A three-helix minibinder on the helices and strand edge of a bacterial guanylate kinase

Guanylate kinase passes a phosphate from ATP to GMP, and the enzyme considered here comes from the Eubacteriales. The site on it poses a mixed chemical problem. Target helices offer greasy side chains, Ile127, Leu130 and Ile156, but set charged ones among them: Arg148, Glu153, Glu157, Glu177 and Lys184. Alongside runs a strand with Val165 and Val167, flanked by loops holding Pro124, Pro125, Asn163, Asn169 and Lys170. A binder has to cover the nonpolar patches while giving each nearby charge a suitable partner.

The structures are predicted, and the verdicts on binding are computed from how those predicted interfaces score; nothing here is measured. Whether any of these designs binds in reality is unknown.

Target sequence: MKKTGMIVILSAPSGCGKDTVFKEISKIRSDVCESISATTRAPRKGEIEGVNYFFKSTADFENMIEEDSFLEYACYNGCYYGTPAAPALAAVNKGKICFLIIERKGAQKVMKNYPDAVSVFLMPPDIKTLERRLKKRNTESEEAIKKRLKIAEEEIEYASTFNYVIVNNKLEKAVEELNGILDKELEKRNK

Starting binder sequence: MSEMGKYLKRIFLAQVKKNPGEKFKEKMRKEQEKIYKKAEKMSEEEQIEEYTELFKKINKNKDQ

Predicted starting complex, target first:
């Protein structure tokens, strides 16, 4: 009998523990992998080709766009980021859970274009960081306050579009919840 | 209610709205109202824990 995997979109506000949760789920499951993104930004110190990213020239990235080689791509701060389609779909065809750990724009595109993907939003483990986004500060200009409030509203709207929301208050509990979701969604696909 | 509690409430209610089961939706709204009524007597961490349990209930109620 042929097993099928699935794409899982794992998203969280910046700096809020999604990589840590992914590391932990990888320790307890053998059927999980992470999609490696392609990017046109230069590698940072300690980053490794084919591990952190596939580092591409802009020309090479644009050729991949023309060849329809991405599940999604977007521009962030003047650089392209994209999810190569072939390796992600190959992993799914081998029965793997392929995690897309990508930014909002890219995640929204995958959710729209691949409705079979399972989307999981992590509420952050650092409540103080999220609280700072929502609170006014005496030293902030009116413009900065307005911009911060708009960002908070956009995050609420974004989170509301996900299949699942996990509050990452305690790491081991968040990992346990994610693991249950993965089992349930795989079971549905392999009945 | 703390600012984090208000944020969690809004996301929770949006998730409830997406659920097709009317009886389940009403149950979840009532449970959220109990948290809201107690919120002034709860620390922020206690509010976060209450919503954590509510999100678990919604996640388990997803089809299958």
């Amino acid at each position: 009998m042929k097993k099928t995997g699935m794409i899982v979109i794992l998203s969280a506000p910046s700096g809020c523990g999604k990589d840590t949760v992914f590391k932990e789920i990888s320790k307890i499951r053998s059927d999980v992998c992470e999609s490696i993104s392609a990017t046109t930004r230069a590698p940072r110190k300690g980053e490794i080709e084919g591990v952190n990213y596939f580092f591409k020239s802009t020309a090479d990235f644009e050729n991949m766009i023309e060849e329809d080689s991405f599940l999604e791509y977007a521009c962030y701060n003047g650089c392209y980021y994209g999810t190569p389609a072939a390796p992600a779909l190959a992993a799914v065809n081998k029965g793997k859970i392929c995690f897309l750990i990508i930014e909002r724009k890219g995640a929204q595109k995958v959710m729209k274009n691949y409705p079979d993907a399972v989307s999981v939003f992590l509420m952050p483990p650092d409540i103080k960081t999220l609280e700072r986004r929502l609170k006014k500060r005496n030293t902030e200009s009116e413009e900065a306050i307005k911009k911060r409030l708009k960002i908070a509203e956009e995050e609420i709207e974004y989170a509301s579009t996900f299949n699942y929301v996990i509050v990452n208050n305690k790491l081991e509990k968040a990992v346990e919840e994610l693991n249950g979701i993965l089992d349930k969604e795989l079971e549905k696909r392999n009945k | 209610m703390s600012e984090m509690g208000k944020y969690l409430k809004r996301i929770f209610l949006a998730q409830v709205k997406k659920n097709p089961g009317e009886k389940f939706k009403e149950k979840m709204r009532k449970e959220q109202e109990k948290i809201y009524k107690k919120a002034e007597k709860m620390s922020e961490e206690e509010q976060i824990e209450e919503y954590t349990e509510l999100f678990k209930k919604i996640n388990k109620n997803k089809d299958q």

The 64-residue binder uses two of its helices. On helix 1, Met4, Tyr7, Leu8 and Ile11 cover target residues such as Met123, Ile127, Leu130 and Ile156, while Arg10 forms a salt bridge with target Glu153. Gln15 and Lys18 hydrogen-bond to the target's backbone around Ser160 and Phe162. On helix 3, Ile48, Thr52 and Phe55 lie along Ile127, Val165, Val167 and Asn169, and Asn59 and Lys62 reach the loop around Asn163 and Tyr164. This starting design is the first parent.

The first design changes the binder by p.Glu49Tyr, on helix 3. What follows for binding is a predicted impairment, and the parent stays. Glu49 only grazes target Asn169 and Lys170, and the model finds no dependable placement for the tyrosine. A likely reason is charge: the swap removes a negative side chain from beside a lysine.

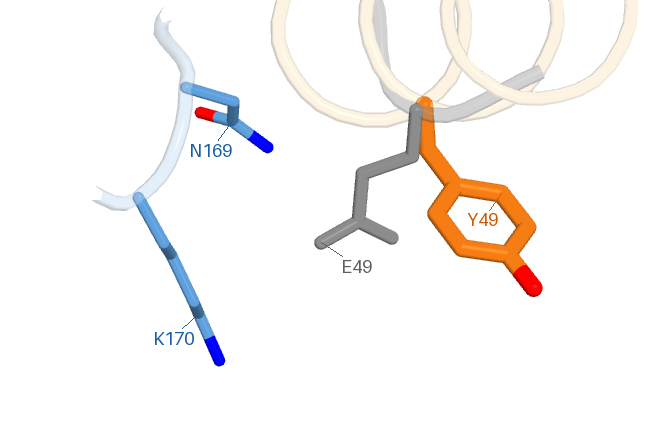
Close-up of p.Glu49Tyr near target Asn169 and Lys170, with the old side chain gray, the new one orange and the target's residues blue. Throughout, dashed lines are the polar contacts of just the one model drawn; the text goes by what most predictions agree on, which may be fewer bonds.

The next design pairs two swaps, p.Arg10Leu+p.Thr52Val, one on each contacting helix. It is thought to leave the binder far less able to bind the target, so it is dropped. In the parent, Arg10 bridges to target Glu153 and lies against Ile156, while Thr52 rests on Val167. The variant has no reliable pose from which to read new contacts. Losing the positive charge opposite Glu153 may well matter, but the pair doesn't show how much each swap contributes.

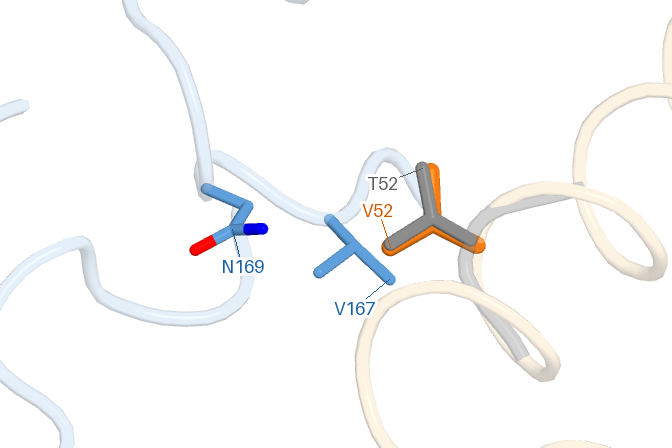
Close-up of p.Thr52Val from the paired variant, laid onto the earlier design's pose, with target Val167 and Asn169.

Two helix 1 swaps come together in p.Met4Asn+p.Ile11Leu. Set against the parent, this design is predicted to bind better, and it becomes the new parent. Asn4 gives up Met4's contacts with target Ile127 and Leu130, but meets Asp126 and hydrogen-bonds to the backbone of Ile127. Leu11 keeps Met123 and Ile156 while letting go of Ala159 and Val165. Nearby, Glu3 gains a salt bridge with Arg148, and Tyr7 hydrogen-bonds to the backbone of Pro124. The new polar contacts plausibly outweigh the lost nonpolar ones, though the two swaps can't be credited separately.

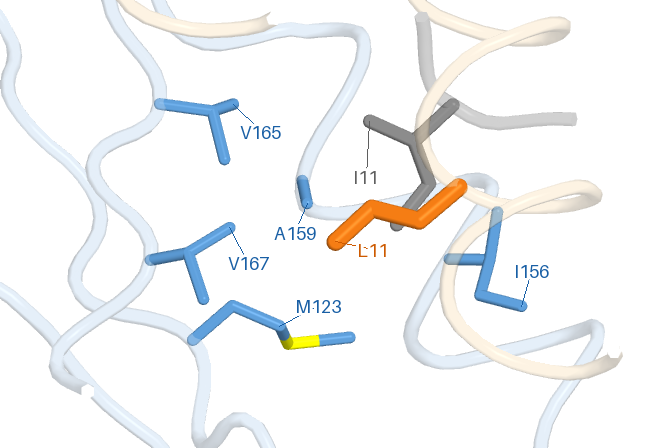
Close-up of p.Ile11Leu with target Met123, Ile156, Ala159, Val165 and Val167.

A single swap follows at the neighboring helix 1 position, p.Leu8Phe. Its predicted affinity shows a loss, and the parent is kept. Leu8 sits against target Val167; Phe8 turns to Met123 and Pro125 instead. Asn4 and Leu11 pick up contacts, but Tyr7 loses its hydrogen bond to the backbone of Pro124 and its packing on Pro125. The bulkier ring probably crowds Tyr7 and leaves Val167 less well covered.

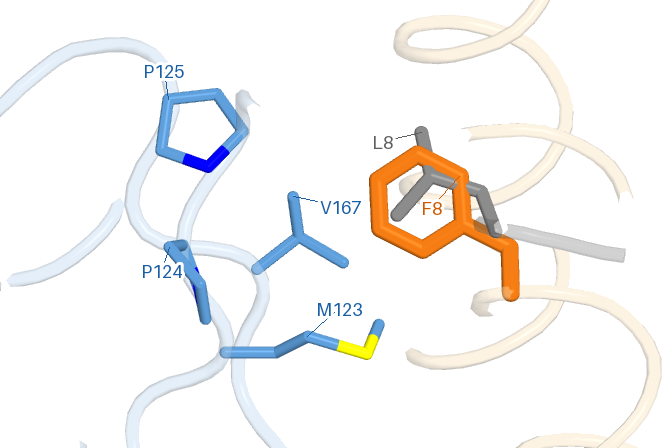
Close-up of p.Leu8Phe with target Met123, Pro124, Pro125 and Val167.

Farther along helix 1, facing the strand, the swap is p.Gln15Ile. Binding to the target is what is examined, and the predicted result is a gain over the parent, so the swap is carried forward. Gln15 already leans on target Val165; Ile15 keeps that contact and adds Ser160. Lys18 exchanges its hydrogen bond to the backbone of Ser160 for a salt bridge with Glu157, and Glu49 now pairs with Lys170. A nonpolar side chain likely suits Val165 better than a polar one does.

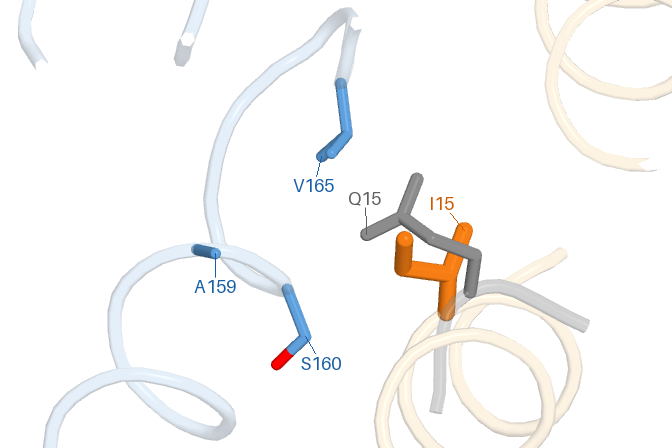
Close-up of p.Gln15Ile with target Ala159, Ser160 and Val165.

Helix 1 is then altered in three places at once, by p.Glu3Ala+p.Leu8Glu+p.Leu11Gln. What follows for binding is a large predicted impairment, and the parent stands. The triple swap removes Glu3, which pairs with target Arg148 and touches Ile127 and Ile145. It also puts polar or charged groups where Leu8 meets Val167 and Leu11 meets Met123 and Ile156. Swapping nonpolar side chains for polar ones on a greasy surface is a probable cause, but no single change can be blamed, and the variant has no trustworthy pose.

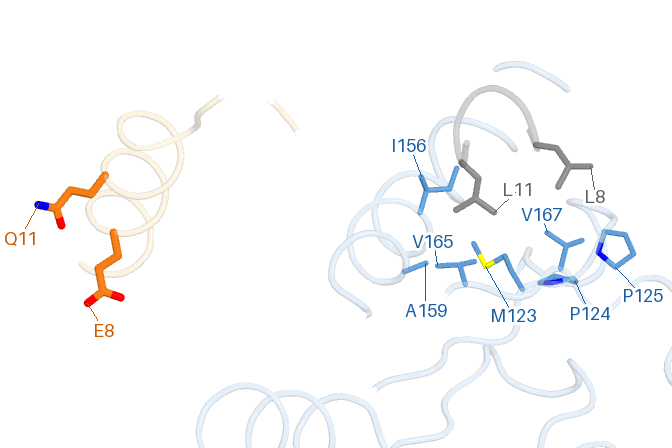
Close-up of p.Leu11Gln and p.Leu8Glu, laid onto the earlier design's pose, with target Met123, Pro124, Pro125, Ile156, Ala159, Val165 and Val167.

The next design combines a loop swap with one near the end of helix 3, p.Gly21Ser+p.Lys62Ile. It is thought to leave the binder better able to bind the target, and it becomes the parent. Residue 21 has no steady target contact before or after. Lys62 loses its hydrogen bond to the backbone of target Asn163, yet Ile62 still rests on Tyr164. Asp63 gains a salt bridge with Lys188, though it also lies near the like-charged Glu185, while Tyr7 loses Asp126 and Lys18 loses Glu157. Ile62 may suit the tyrosine's ring, but the contacts don't settle which swap helps.

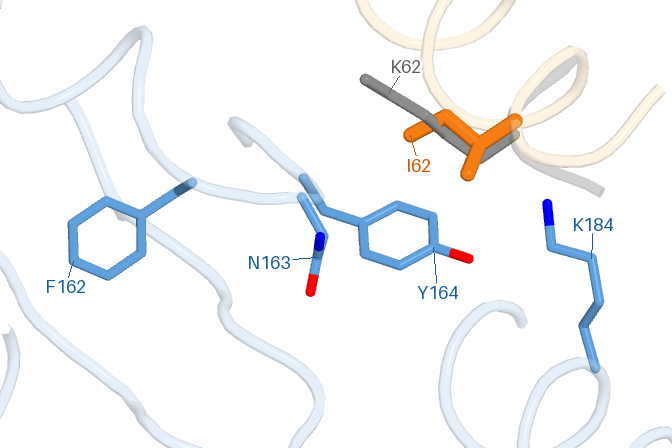
Close-up of p.Lys62Ile with target Phe162, Asn163, Tyr164 and Lys184.

Another triple, p.Leu8Phe+p.Arg10Leu+p.Thr52Val, spans both contacting helices. Compared with the parent, it is computed as far worse, and the parent is retained. At stake are Leu8 on target Val167, Arg10 on Leu149 with its salt bridge to Glu153, and Thr52, which only brushes Val167 and Asn169. No firm pose emerges for the variant. Loss of the arginine's charge is again a fair suspicion, not a proven cause.

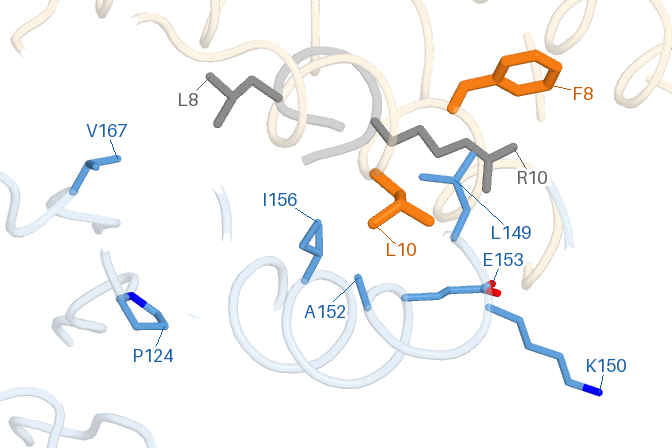
Close-up of p.Arg10Leu and p.Leu8Phe with target Pro124, Leu149, Lys150, Ala152, Glu153, Ile156 and Val167.

A pair of valines arrives in p.Ala14Val+p.Thr52Val. The predicted affinity change is a large loss, and the design is set aside. Ala14 on helix 1 lies lightly against target Ile156 and Ser160, and Thr52 on helix 3 lightly against Val167 and Asn169. Both swaps add nonpolar character beside partly nonpolar surface, so the contacts alone don't explain the drop, and the new pose is too uncertain to help.

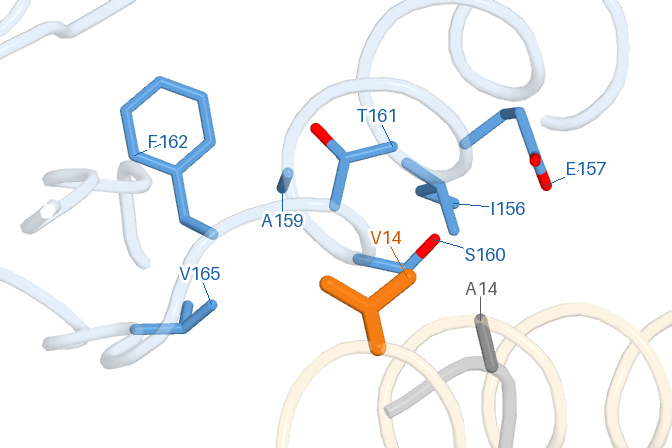
Close-up of p.Ala14Val, laid onto the earlier design's pose, with target Ile156, Glu157, Ala159, Ser160, Thr161, Phe162 and Val165.

Arg10 changes again in p.Arg10Leu+p.Phe24Tyr, this time with a partner on helix 2. Binding is examined against the parent, and the predicted result is a large loss; the parent remains. Phe24 has no steady contact with the target, whereas Arg10 bridges to Glu153 and lies on Leu149. That makes the missing positive charge the likelier problem at the interface, though a disturbance within the binder from residue 24 can't be excluded.

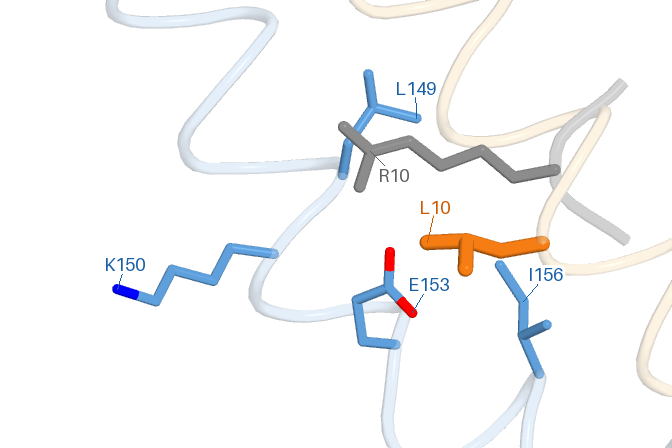
Close-up of p.Arg10Leu, laid onto the earlier design's pose, with target Leu149, Lys150, Glu153 and Ile156.

Three swaps then go in together: p.Leu8Phe+p.Ala14Val+p.Lys56Val. What follows for binding is a severe predicted impairment, and the parent is unchanged. Leu8 covers target Val167, Ala14 grazes Ile156 and Ser160, and Lys56 on helix 3 lies against Glu177. Replacing Lys56 removes a positive charge near that glutamate, while Phe8 has already fared poorly alone. The variant's pose is not dependable, so the shares of blame stay open.

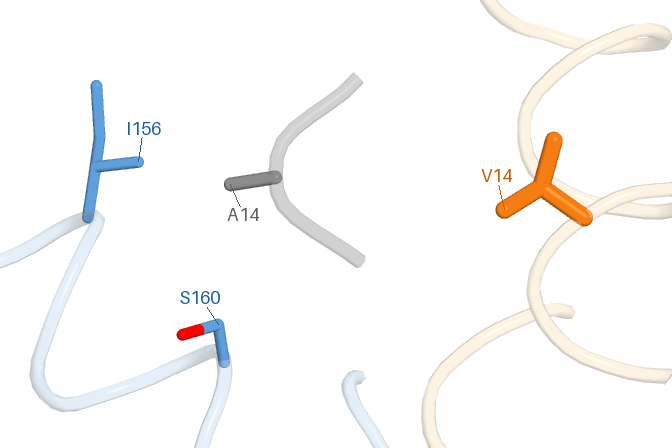
Close-up of p.Ala14Val, laid onto the earlier design's pose, with target Ile156 and Ser160.

Two nonpolar residues of helix 1 trade for other nonpolar ones in p.Leu11Ile+p.Ile15Met. The change is thought to leave the binder far less able to bind the target, and it isn't kept. Leu11 touches target Met123 and Ile156; Ile15 touches Ser160 and Val165. Since greasy character is preserved at both positions, side-chain shape is the probable issue, but the pair doesn't say at which one.

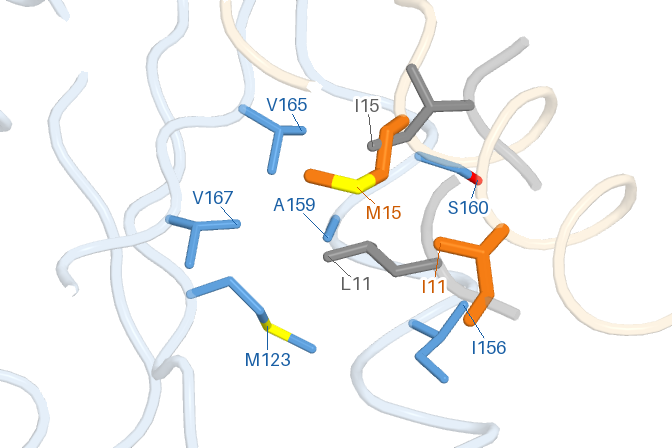
Close-up of p.Leu11Ile and p.Ile15Met, laid onto the earlier design's pose, with target Met123, Ile156, Ala159, Ser160, Val165 and Val167.

Two charged residues become neutral in p.Arg10Gln+p.Glu49Gln. Relative to the parent, the design is computed as far worse, and it goes no further. Arg10 holds the salt bridge with target Glu153, and Glu49 lies lightly by Asn169 and Lys170. Glutamine stays polar but carries no charge, so the likely lesson is that polarity alone is not enough here, even if the loss can't be divided between the two.

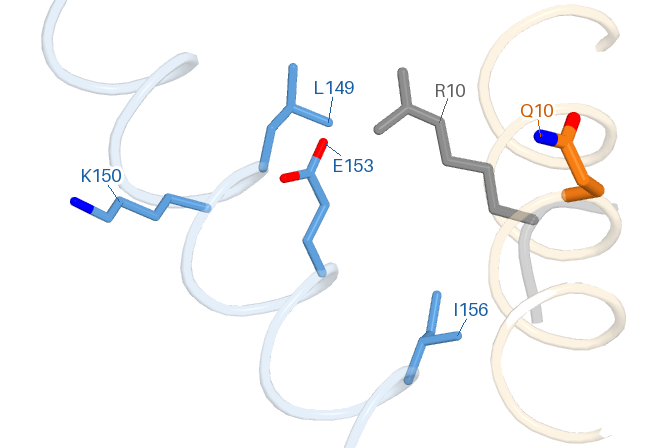
Close-up of p.Arg10Gln with target Leu149, Lys150, Glu153 and Ile156.

The next triple is p.Leu13Asp+p.Ala14Val+p.Lys56Val. Its predicted affinity shows a gain, and it becomes the parent. Residue 13 has no steady target contact either way. Val14 now rests properly on target Ile156, and Val56 keeps its place on Glu177 despite losing the charge. Tyr7 regains Asp126 and Thr52 settles on Val167, while Ile48 gives up Pro125. The larger nonpolar side chain at 14 plausibly helps, but the gain belongs to the trio. The earlier triple with the same two valines had Phe8 in place of Asp13, so those valines are not damaging in every setting.

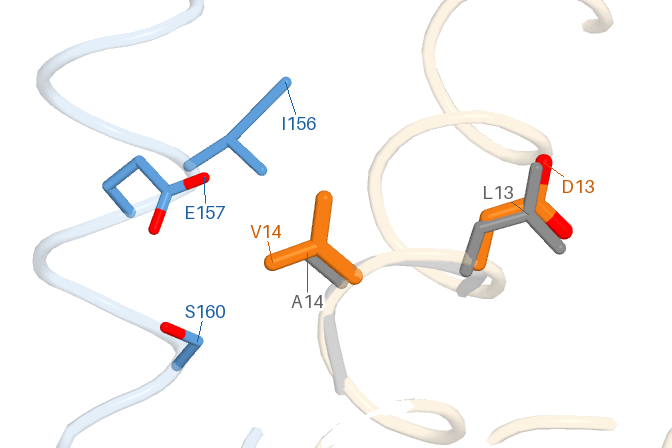
Close-up of p.Ala14Val and p.Leu13Asp with target Ile156, Glu157 and Ser160.

One acidic swap on each contacting helix gives p.Glu3Asp+p.Ile48Glu. Binding is examined once more, and the predicted result is a large loss relative to the parent, which stays. Glu3 gives up its salt bridge with target Arg148 and its contacts with Ile127 and Ile145; Ile48 gives up Asn169. Neither new residue holds a steady contact, and the whole binder is modelled in a different pose. Asp3 is shorter and Glu48 brings a charge to a nonpolar position; either might contribute.

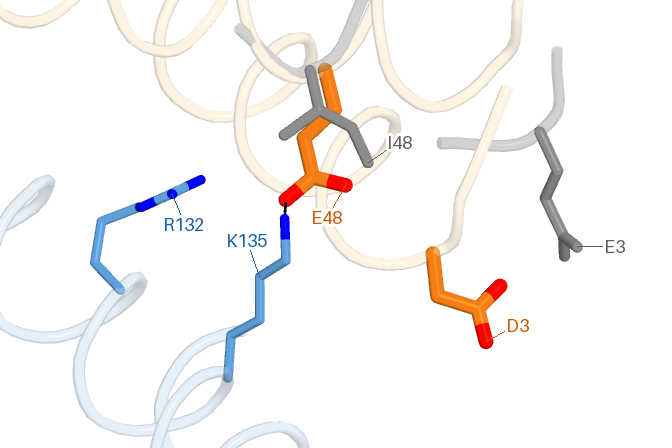
Close-up of p.Glu3Asp and p.Ile48Glu, with the old binder laid onto the new pose, near target Arg132 and Lys135.

Position 48 is then changed alone, by p.Ile48Val. What follows for binding is no net effect, as far as the prediction can tell, and the parent is kept. Ile48 rests on target Asn169, while Val48 rests on Pro125. Both side chains are nonpolar and similar in size, which probably explains why one contact stands in for the other.

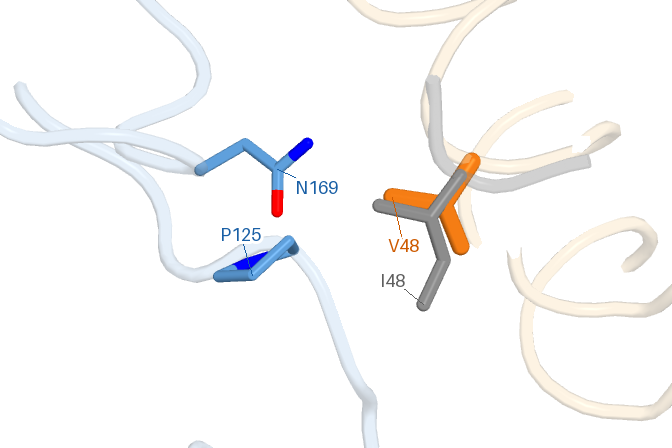
Close-up of p.Ile48Val with target Pro125 and Asn169.

Position 8 also changes alone, by p.Leu8Ile. This is thought to leave the binder less able to bind the target, and the parent holds. Leu8 covers target Val167, but Ile8 merely skims Pro125, and Thr52 loses its own contact with Val167. The two side chains are equally nonpolar, so shape is the likely difference.

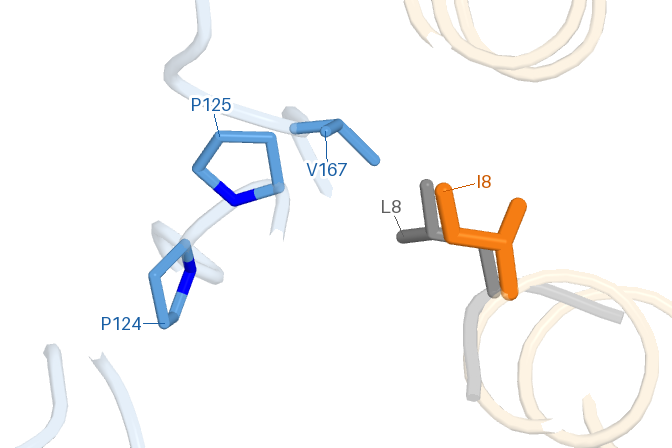
Close-up of p.Leu8Ile with target Pro124, Pro125 and Val167.

The best design overall is therefore the parent that carries p.Met4Asn+p.Ile11Leu+p.Leu13Asp+p.Ala14Val+p.Gln15Ile+p.Gly21Ser+p.Lys56Val+p.Lys62Ile. It is predicted to bind far better than the starting design.

Final binder sequence: MSENGKYLKRLFDVIVKKNPSEKFKEKMRKEQEKIYKKAEKMSEEEQIEEYTELFVKINKNIDQ

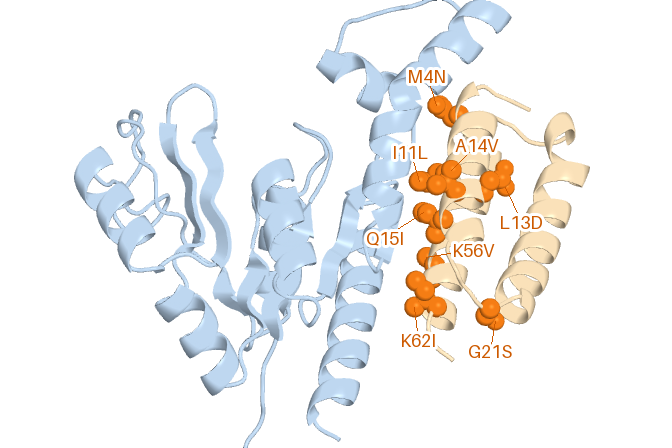
The whole final complex, with the target pale blue, the binder pale orange and the side chains that differ from the start shown as orange spheres.

What this target wants, as far as the predictions go, is a greasy stripe with charges pinned at its edges. On helix 1, position 8 gives the clearest lesson: leucine is favored to cover target Val167, since phenylalanine and isoleucine each do worse alone. Position 11 appears to want leucine against Met123 and Ile156, though every swap there has company. Position 15 favors isoleucine over glutamine beside Val165, and valine at 14 is acceptable in the final setting, where it meets Ile156. On helix 3, position 48 takes isoleucine or valine equally well, and isoleucine at 62 sits well on Tyr164.

Among the charged positions, the predictions favor keeping Arg10 opposite Glu153: every design that replaces it falls far behind, though never with that swap alone. Glu3, facing Arg148, and Glu49, facing Lys170, also look worth keeping; only the tyrosine swap at 49 is tested singly. Asn4 adds a hydrogen bond to the target's backbone, and Tyr7, Phe55 and Asn59 hold broad contacts in the final model but are never varied.

The predictions advise against polar or acidic groups on the nonpolar stripe, against a bulky ring at position 8, and against neutral replacements for Arg10. Valine at 52 also deserves caution, because it appears only in designs that fare much worse, always beside other swaps. Swaps that look conservative still need testing one at a time, since leucine and isoleucine are not interchangeable on this surface.